A histidine ringed by methionines is the most distinctive feature of this site, a greasy, sulfur-rich surface with a few polar footholds. The target is the copper chaperone PCu(A)C from Gallaecimonas, a member of a family that carries copper for the assembly of respiratory enzymes.

Target sequence: MKYSIGFLLLASLGLAAEPLAVDGPWVRLMPPGVNMTAAYMTLRNQGDSPLTIEAVRSPEASSVMLHGYRQDGDKVRMTHLDSLTLAPHQTQVLEPGALHLMVMGLSAPLAVDKPLTLTLYFSDGRTQDILARPRSSQ

The histidine is His67. Around it on the target lie Met36, Met78, Met102 and Met104, with Tyr69, His80 and His100 close by. To one side is the loop Pro31 to Val34; to the other, the strand Lys75 to Arg77.

The binder is a 75-residue helical miniprotein. Its helix 1 runs beside the target's Lys75 and Val76, helix 3 sits over the Pro31 to Val34 loop, and helix 4 crosses the methionines.

Starting design: DRADRFLRRAIEKLFDPGDPKGERALRLARKLVEAGDDPEERRRVLREAADDEEVRDVLIAVFLAYQDREEEERR

Predicted structure:
């Protein structure tokens, strides 16, 4: 809010919205020796066009993958999703036991007061950083 | 015990009876739970799964579900 009124209107519109609204991002604390975990959040597409997340990365992990489940008869199959598309104004919940981000190869143990950085990569070339709060499984 | 029943049921949701990957994932999940607070044993178990991405992913998913169950029982 340090621009001229006319410029601030244009700049504010350009800076006013990330591609997704992200609610409650958190990552599960794991016992020492476990270098893998899962991250959860609610994603809301704020725009009038579909958004496709084509990758998720973290500087603090070797890889991040979208994992989901699908029913196959009376079995549940784990699936890796190469991408996730949210329709205009769609809300997508990532939660335990459902769609989630699998975080692998953590370079250091998670700590309650050290958020994990997750970067979403969209098919249109944009990125969005998310700070996921580590939470104890106690 | 209750932990073993939970692990077995979780694996049975994911694999047909007798599937070698399911049997391996169950064996490793047991070891991971039995490791308790021993981080060296946990690392060893996770490295044992590292050569098969499906076994590794299932092992972690089952362990996360187990942790959720433990959290529920504390609260």
């Amino acid at each position: 809010m340090k621009y001229s009124i006319g410029f601030l209107l244009l700049a504010s519109l350009g800076l006013a919205a990330e591609p997704l609204a992200v609610d409650g991002p958190w990552v599960r604390l794991m016992p020492p020796g476990v270098n893998m975990t899962a991250a959860y959040m609610t994603l809301r597409n704020q725009g009038d066009s579909p958004l496709t997340i084509e990758a998720v990365r973290s500087p603090e992990a070797s890889s991040v993958m979208l994992h989901g489940y699908r029913q196959d008869g009376d079995k549940v199959r784990m699936t890796h999703l190469d991408s996730l598309t949210l329709a205009p104004h769609q809300t997508q919940v990532l939660e335990p036991g459902a769609l989630h981000l699998m975080v692998m190869g953590l370079s250091a143990p998670l700590a309650v007061d050290k958020p994990l950085t997750l970067t979403l990569y969209f098919s249109d070339g944009r990125t969005q950083d998310i700070l996921a709060r580590p939470r104890s499984s106690q | 015990d209750r932990a073993d029943r939970f692990l077995r049921r979780a694996i049975e949701k994911l694999f047909d009876p007798g599937d070698p990957k399911g049997e391996r994932a169950l064996r490793l999940a047991r070891k991971l739970v039995e490791a308790g607070d021993d981080p060296e044993e946990r690392r060893r178990v996770l490295r044992e799964a590292a050569d098969d991405e499906e076994v590794r992913d299932v092992l972690i998913a089952v362990f996360l579900a187990y942790q959720d169950r433990e959290e529920e029982e504390r609260r």

Everything below, structures and outcomes alike, is computed from a model's scoring of the interface; nothing is measured. Each design is compared with the current lead, which at first is the starting design.

### Design 1: L46R

The swap L46R, on helix 3, gives a far poorer predicted binder, so the starting design remains the current lead. Leu46 rests against the target's Val34. With arginine there, the model finds no placement it trusts, so no new contacts can be read. Size may be part of the problem, since arginine is much longer than leucine.

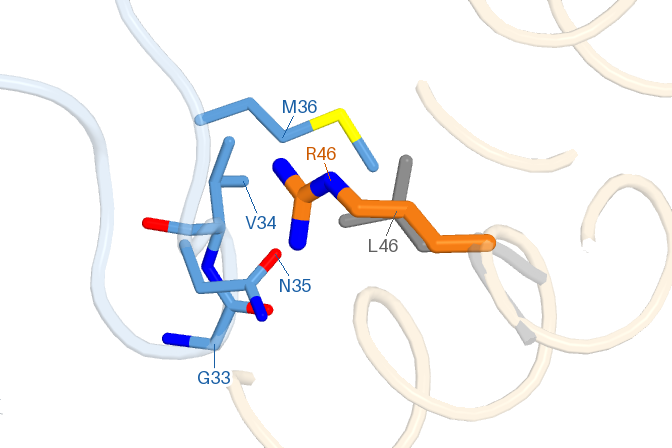
L46R, with the old side chain in gray, the new one in orange and target residues Gly33, Val34, Asn35 and Met36 in blue, laid onto the earlier design's pose. In every panel, a dashed line is a polar contact in that particular model; a bond that most other predictions lack is treated as absent in the text.

### Design 2: L64H/R74I

Two helix 4 swaps are made together, L64H/R74I, and predicted binding is greatly reduced. The current lead does not change. Leu64 lies on the target's Arg28 and Met30, while Arg74 has no steady contact with the target. Neither new side chain is placed with confidence, and the pair cannot show which swap does the harm.

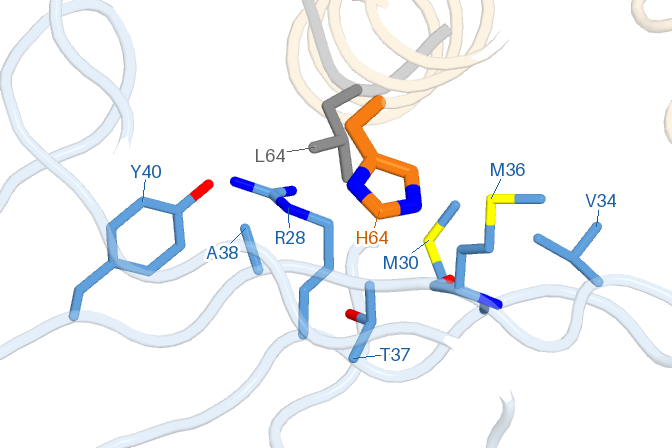
L64H laid onto the earlier design's pose, with target residues including Arg28, Met30 and Met36.

### Design 3: R42Y

With R42Y on helix 3, predicted binding is essentially unchanged, and the current lead stays. Arg42 covers the target's Pro31, Gly33 and Val34, and its side chain hydrogen-bonds to the backbone of Pro32. Tyr42 loses that bond but keeps all three packing contacts. The broad aromatic ring probably makes up for the lost polar contact.

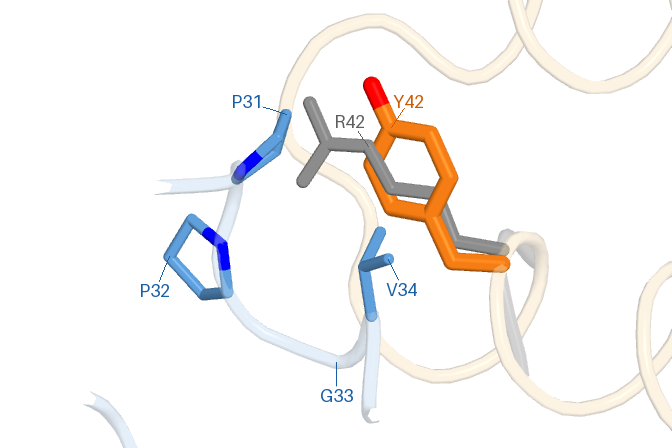
R42Y beside target residues Pro31, Pro32, Gly33 and Val34.

### Design 4: L14H/A61R

L14H on helix 1 and A61R on helix 4 arrive together, and the result is a better predicted binder. It becomes the current lead. Leu14 hardly meets the target's Val76 and Met78. His14 hydrogen-bonds through its side chain to the backbone of Val76, and through its own backbone to Arg77. At 61, alanine's contact with Met78 gives way to arginine lying on Tyr69.

Elsewhere, the binder's Glu53 gains hydrogen bonds to His67 and His80, and Asp57 gains one to His67. Some packing by Arg42, Ile60 and Phe63 is lost. A polar side chain at 14 plausibly helps by reaching the strand, but the two swaps are never separated.

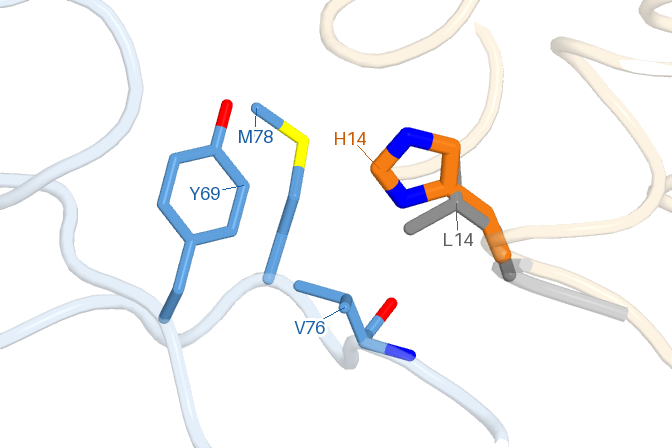
L14H beside target residues Tyr69, Val76 and Met78.

### Design 5: D16S

D16S, in the loop after helix 1, leaves predicted affinity about the same, so the current lead holds. Asp16 forms a salt bridge with the target's Arg77. Ser16 cannot, and only grazes Lys75; the backbone bond from His14 to Arg77 disappears too. The salt bridge probably contributes little to the prediction.

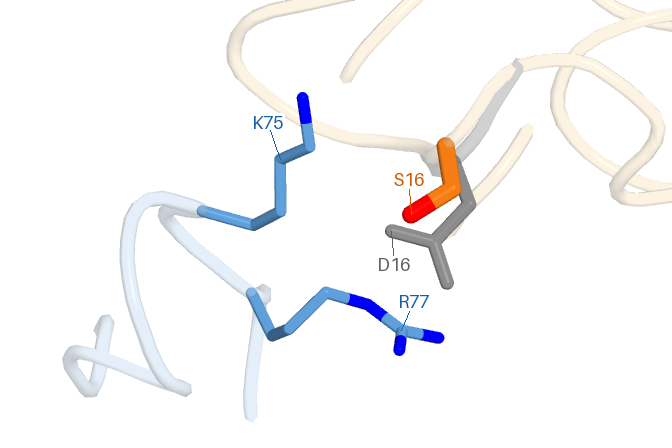
D16S beside target residues Lys75 and Arg77.

### Design 6: E12Y

The swap E12Y, on helix 1, makes no real difference to predicted binding, and the current lead is kept. Residue 12 touches the target through its backbone, which hydrogen-bonds to Lys75 with either side chain. Ile60 also regains packing on Met102. Because the listed contact belongs to the backbone, the identity of the side chain likely matters little.

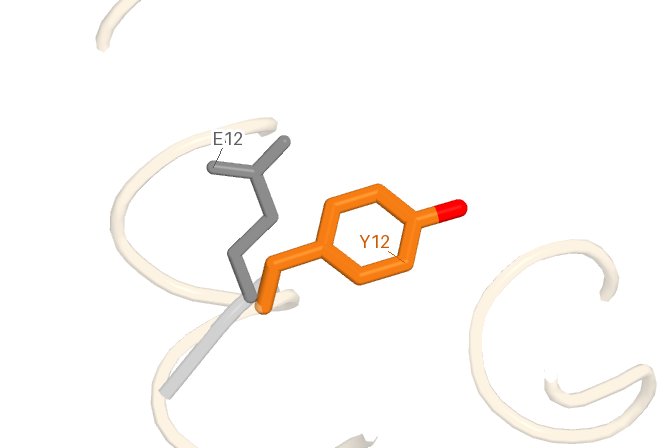
E12Y, with no target residue close enough to be drawn.

### Design 7: L46W/D57G

L46W on helix 3 and D57G on helix 4 are tried as a pair, which is far inferior by the score. The current lead stands. Leu46 packs against the target's Val34. Asp57 hydrogen-bonds to His67 and touches Met78 and Met102 as well. Neither replacement is confidently placed. Glycine has no side chain with which to keep Asp57's contacts, a likely part of the loss, though the bulky tryptophan may share the blame.

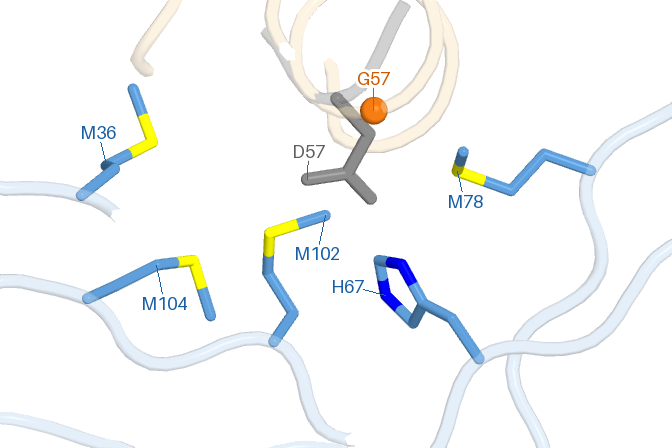
D57G beside target residues Met36, His67, Met78, Met102 and Met104.

### Design 8: R56A

R56A, on helix 4, is a far better predicted binder and becomes the current lead. Arg56 lies against the target's Met36. The much smaller Ala56 touches both Met36 and Met104, while Leu46 gains contact with Met36 and Asp57 with Tyr69. His14's backbone bond to Arg77 and Arg43's packing on Gly33 are lost. A small, nonpolar side chain probably suits these methionines better than a long, charged one.

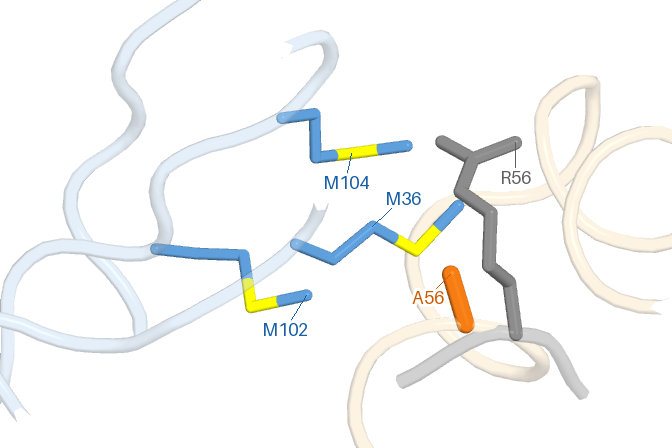
R56A beside target residues Met36, Met102 and Met104.

### Design 9: E53K

The helix 4 swap E53K is a poorer predicted binder, so the current lead is retained. Glu53 hydrogen-bonds to the target's His67 and His80 and packs on both, as well as on Met65. Lys53 still packs on Met65 and His80, but both hydrogen bonds and the contact with His67 are gone. Asp57 also loses Tyr69. The likeliest reason is that lysine's positive charge cannot replace glutamate's bonds to the two histidines.

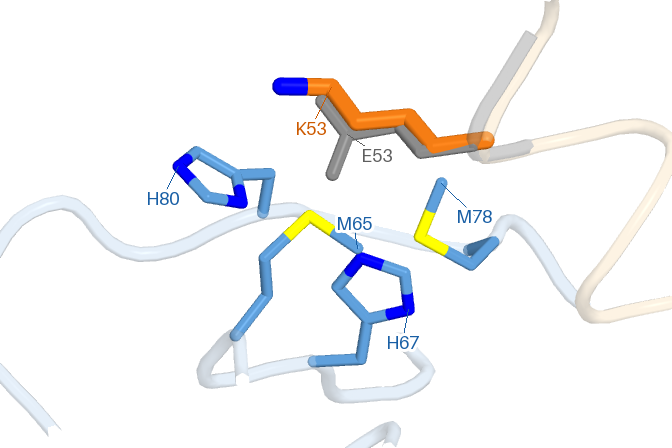
E53K beside target residues Met65, His67, Met78 and His80.

### Design 10: L46E/L64F

L46E on helix 3 is combined with L64F on helix 4, and predicted binding is about unchanged. The current lead remains in place. Leu46 sits on the target's Val34 and Met36; Glu46 sits on Asn35 and Met36. Phe64 keeps leucine's contacts with Arg28 and Met30.

Around them, Asp16 trades its salt bridge with Arg77 for one with Lys75, close to the like-charged Asp74, and Arg42 gains Pro31. Ala56 loses Met36 and Asp57 loses Met102. The level result may hide small effects that cancel, and the contacts do not settle it.

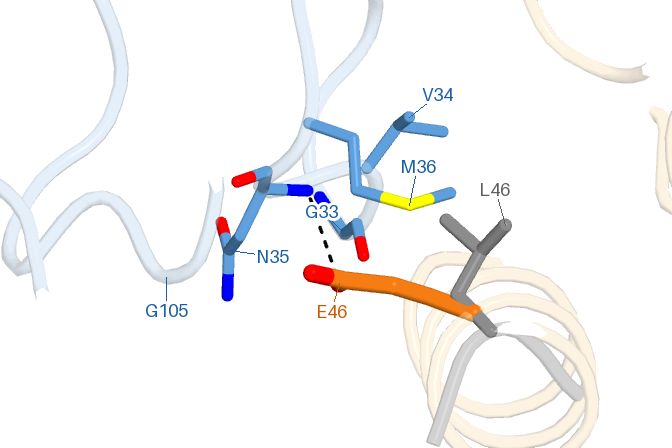
L46E beside target residues including Val34, Asn35 and Met36.

### Design 11: K13E

K13E, on helix 1, reverses a charge, yet predicted affinity stays level and the current lead is unchanged. Residue 13 pairs with the target's Val76 backbone to backbone, and that bond survives. Neither side chain has a listed contact, which probably explains the tolerance.

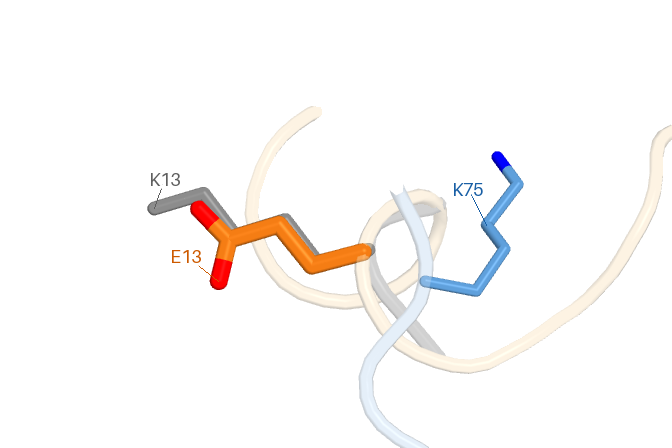
K13E beside target residue Lys75.

### Design 12: A56S

A56S, on helix 4, is inferior by the score, and the current lead keeps its alanine. Ala56 touches the target's Met36 and Met104; Ser56 keeps only Met36. The two side chains are close in size, so serine's polarity is the likelier drawback among methionines.

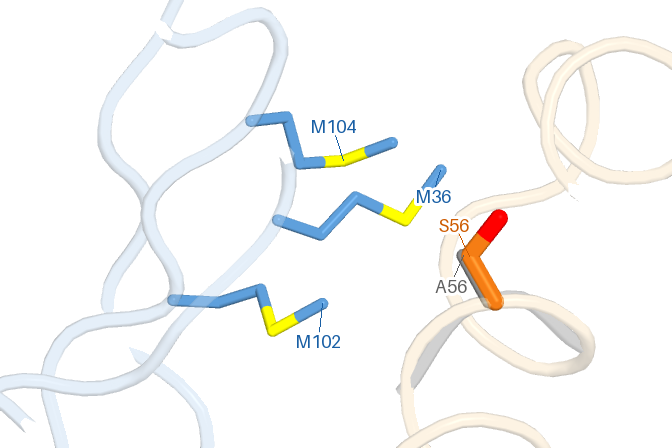
A56S beside target residues Met36, Met102 and Met104.

### Design 13: L64S

With L64S on helix 4, predicted binding is improved, and this design becomes the current lead. Leu64 packs on the target's Arg28 and Met30. Ser64 gives up Met30 but stays on Arg28, to which its backbone now hydrogen-bonds. Arg42 regains Pro31 and Val34, and Arg43 regains Gly33, while Ile60 loses Met30. The smaller side chain may let this end of the interface settle closer.

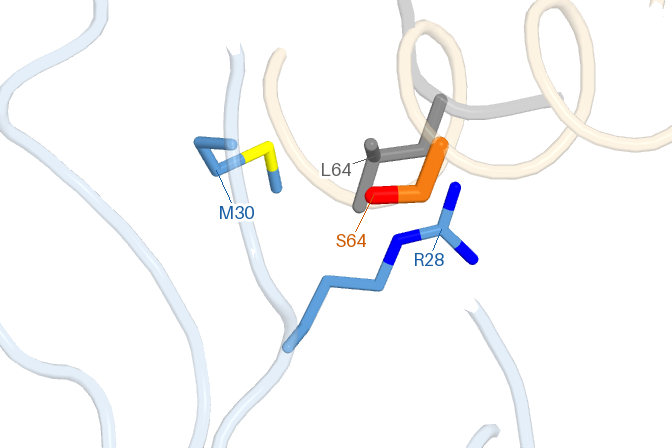
L64S beside target residues Arg28 and Met30.

### Design 14: S64T

S64T revisits the same position and scores about level, so the current lead keeps its serine. Thr64 touches both Arg28 and Met30 on the target, but the backbone hydrogen bond to Arg28 is lost. Asp68 gains a hydrogen bond to Ser137, and Glu53 loses Met78. Threonine's extra methyl group probably recovers some packing, roughly offsetting the lost bond.

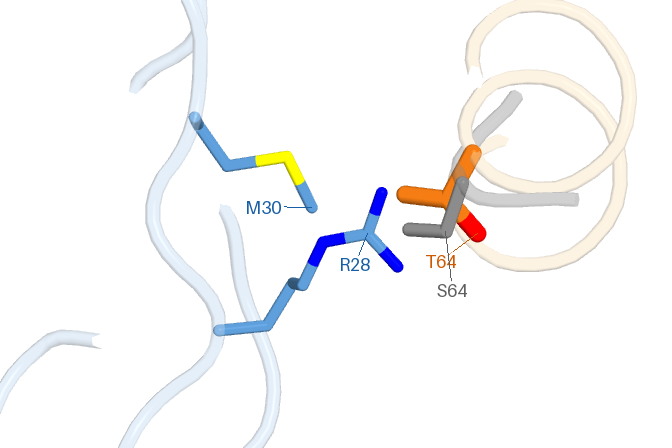
S64T beside target residues Arg28 and Met30.

### Design 15: E12G/I60V

E12G on helix 1 and I60V on helix 4, made together, leave predicted binding much as it was. The current lead carries on. Gly12 keeps the backbone bond to the target's Lys75. Val60 holds Ile60's contacts with Met36 and Met102 and adds Thr37. Valine is only slightly smaller than isoleucine and equally greasy, which fits the small effect.

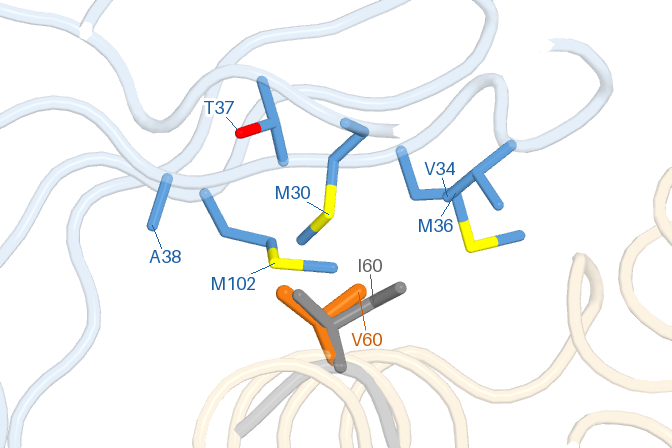
I60V beside target residues including Met36, Thr37 and Met102.

### Design 16: E71R

E71R, near the end of helix 4, neither raises nor lowers predicted affinity appreciably, and the current lead stays. Glu71 has no steady contact with the target in this lead. Arg71 hydrogen-bonds to Ser136 and packs on Gln138, but its charge sits near the like-charged Arg28. Asp68 also gains a bond to Ser137. The new contacts and the repulsion may roughly cancel.

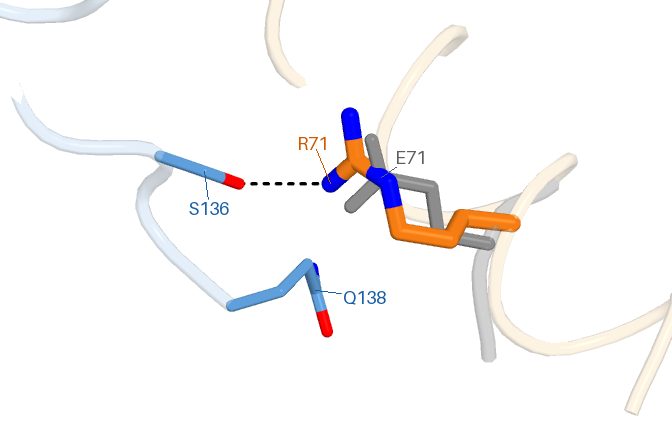
E71R beside target residues Ser136 and Gln138.

### Design 17: K13R/I60V

K13R on helix 1 joins I60V on helix 4, and the pair is an equal predicted binder, so the current lead is not replaced. Arg13 keeps the backbone pairing with the target's Val76. Val60 again covers Met36, Thr37 and Met102. Both swaps preserve the character of the side chain, positive at 13 and greasy at 60, which probably explains the level result.

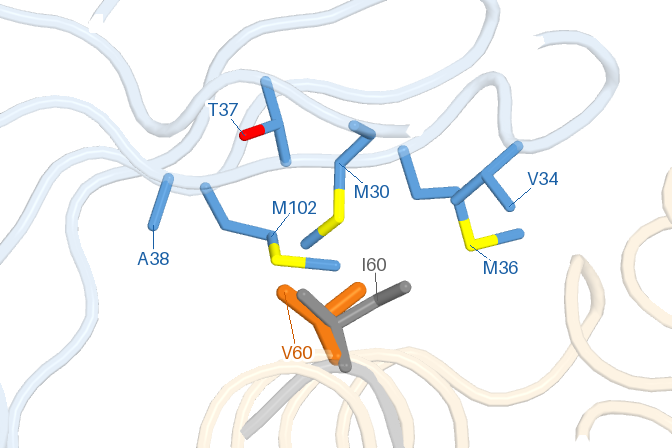
I60V beside target residues including Met36, Thr37 and Met102.

### What this target wants from a binder

The best design overall is the one reached with L64S. It differs from the start by L14H, R56A, A61R and L64S, and is a far better predicted binder than the starting design.

Best design: DRADRFLRRAIEKHFDPGDPKGERALRLARKLVEAGDDPEERRRVLREAADDEEVADVLIRVFSAYQDREEEERR

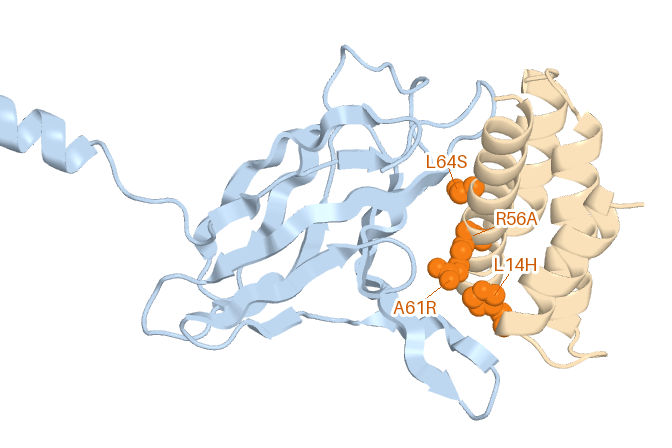
The whole complex, with the target in pale blue, the binder in pale orange and the side chains that differ from the start as orange spheres.

The predictions favor a helix 4 that meets the methionines with small or greasy side chains and the histidines with acids. Position 56 gives the clearest lesson: alanine beats both arginine and serine, so charge and polarity are best avoided there. At 60, isoleucine and valine seem interchangeable. Glu53 is worth keeping for His67 and His80, and lysine is a poor substitute. Asp57 touches His67 and its neighbors, and probably deserves to stay, though its only test came alongside L46W.

At 64, serine is favored over leucine, and threonine does about as well as serine. Histidine failed there only in company with R74I. At 46, arginine is strongly disfavored and tryptophan is suspect, while glutamate was tolerated beside L64F; leucine remains the safe choice. Over the Pro31 to Val34 loop, position 42 accepts arginine or tyrosine, both able to cover it broadly.

Along the strand, positions 12 and 13 work through their backbones and tolerate varied side chains. His14 and Arg61 came as a helpful pair, so their separate worth is unknown. Salt bridges at the edge, such as Asp16 with Arg77, appear to count for little. Whether any of these designs truly binds remains unknown.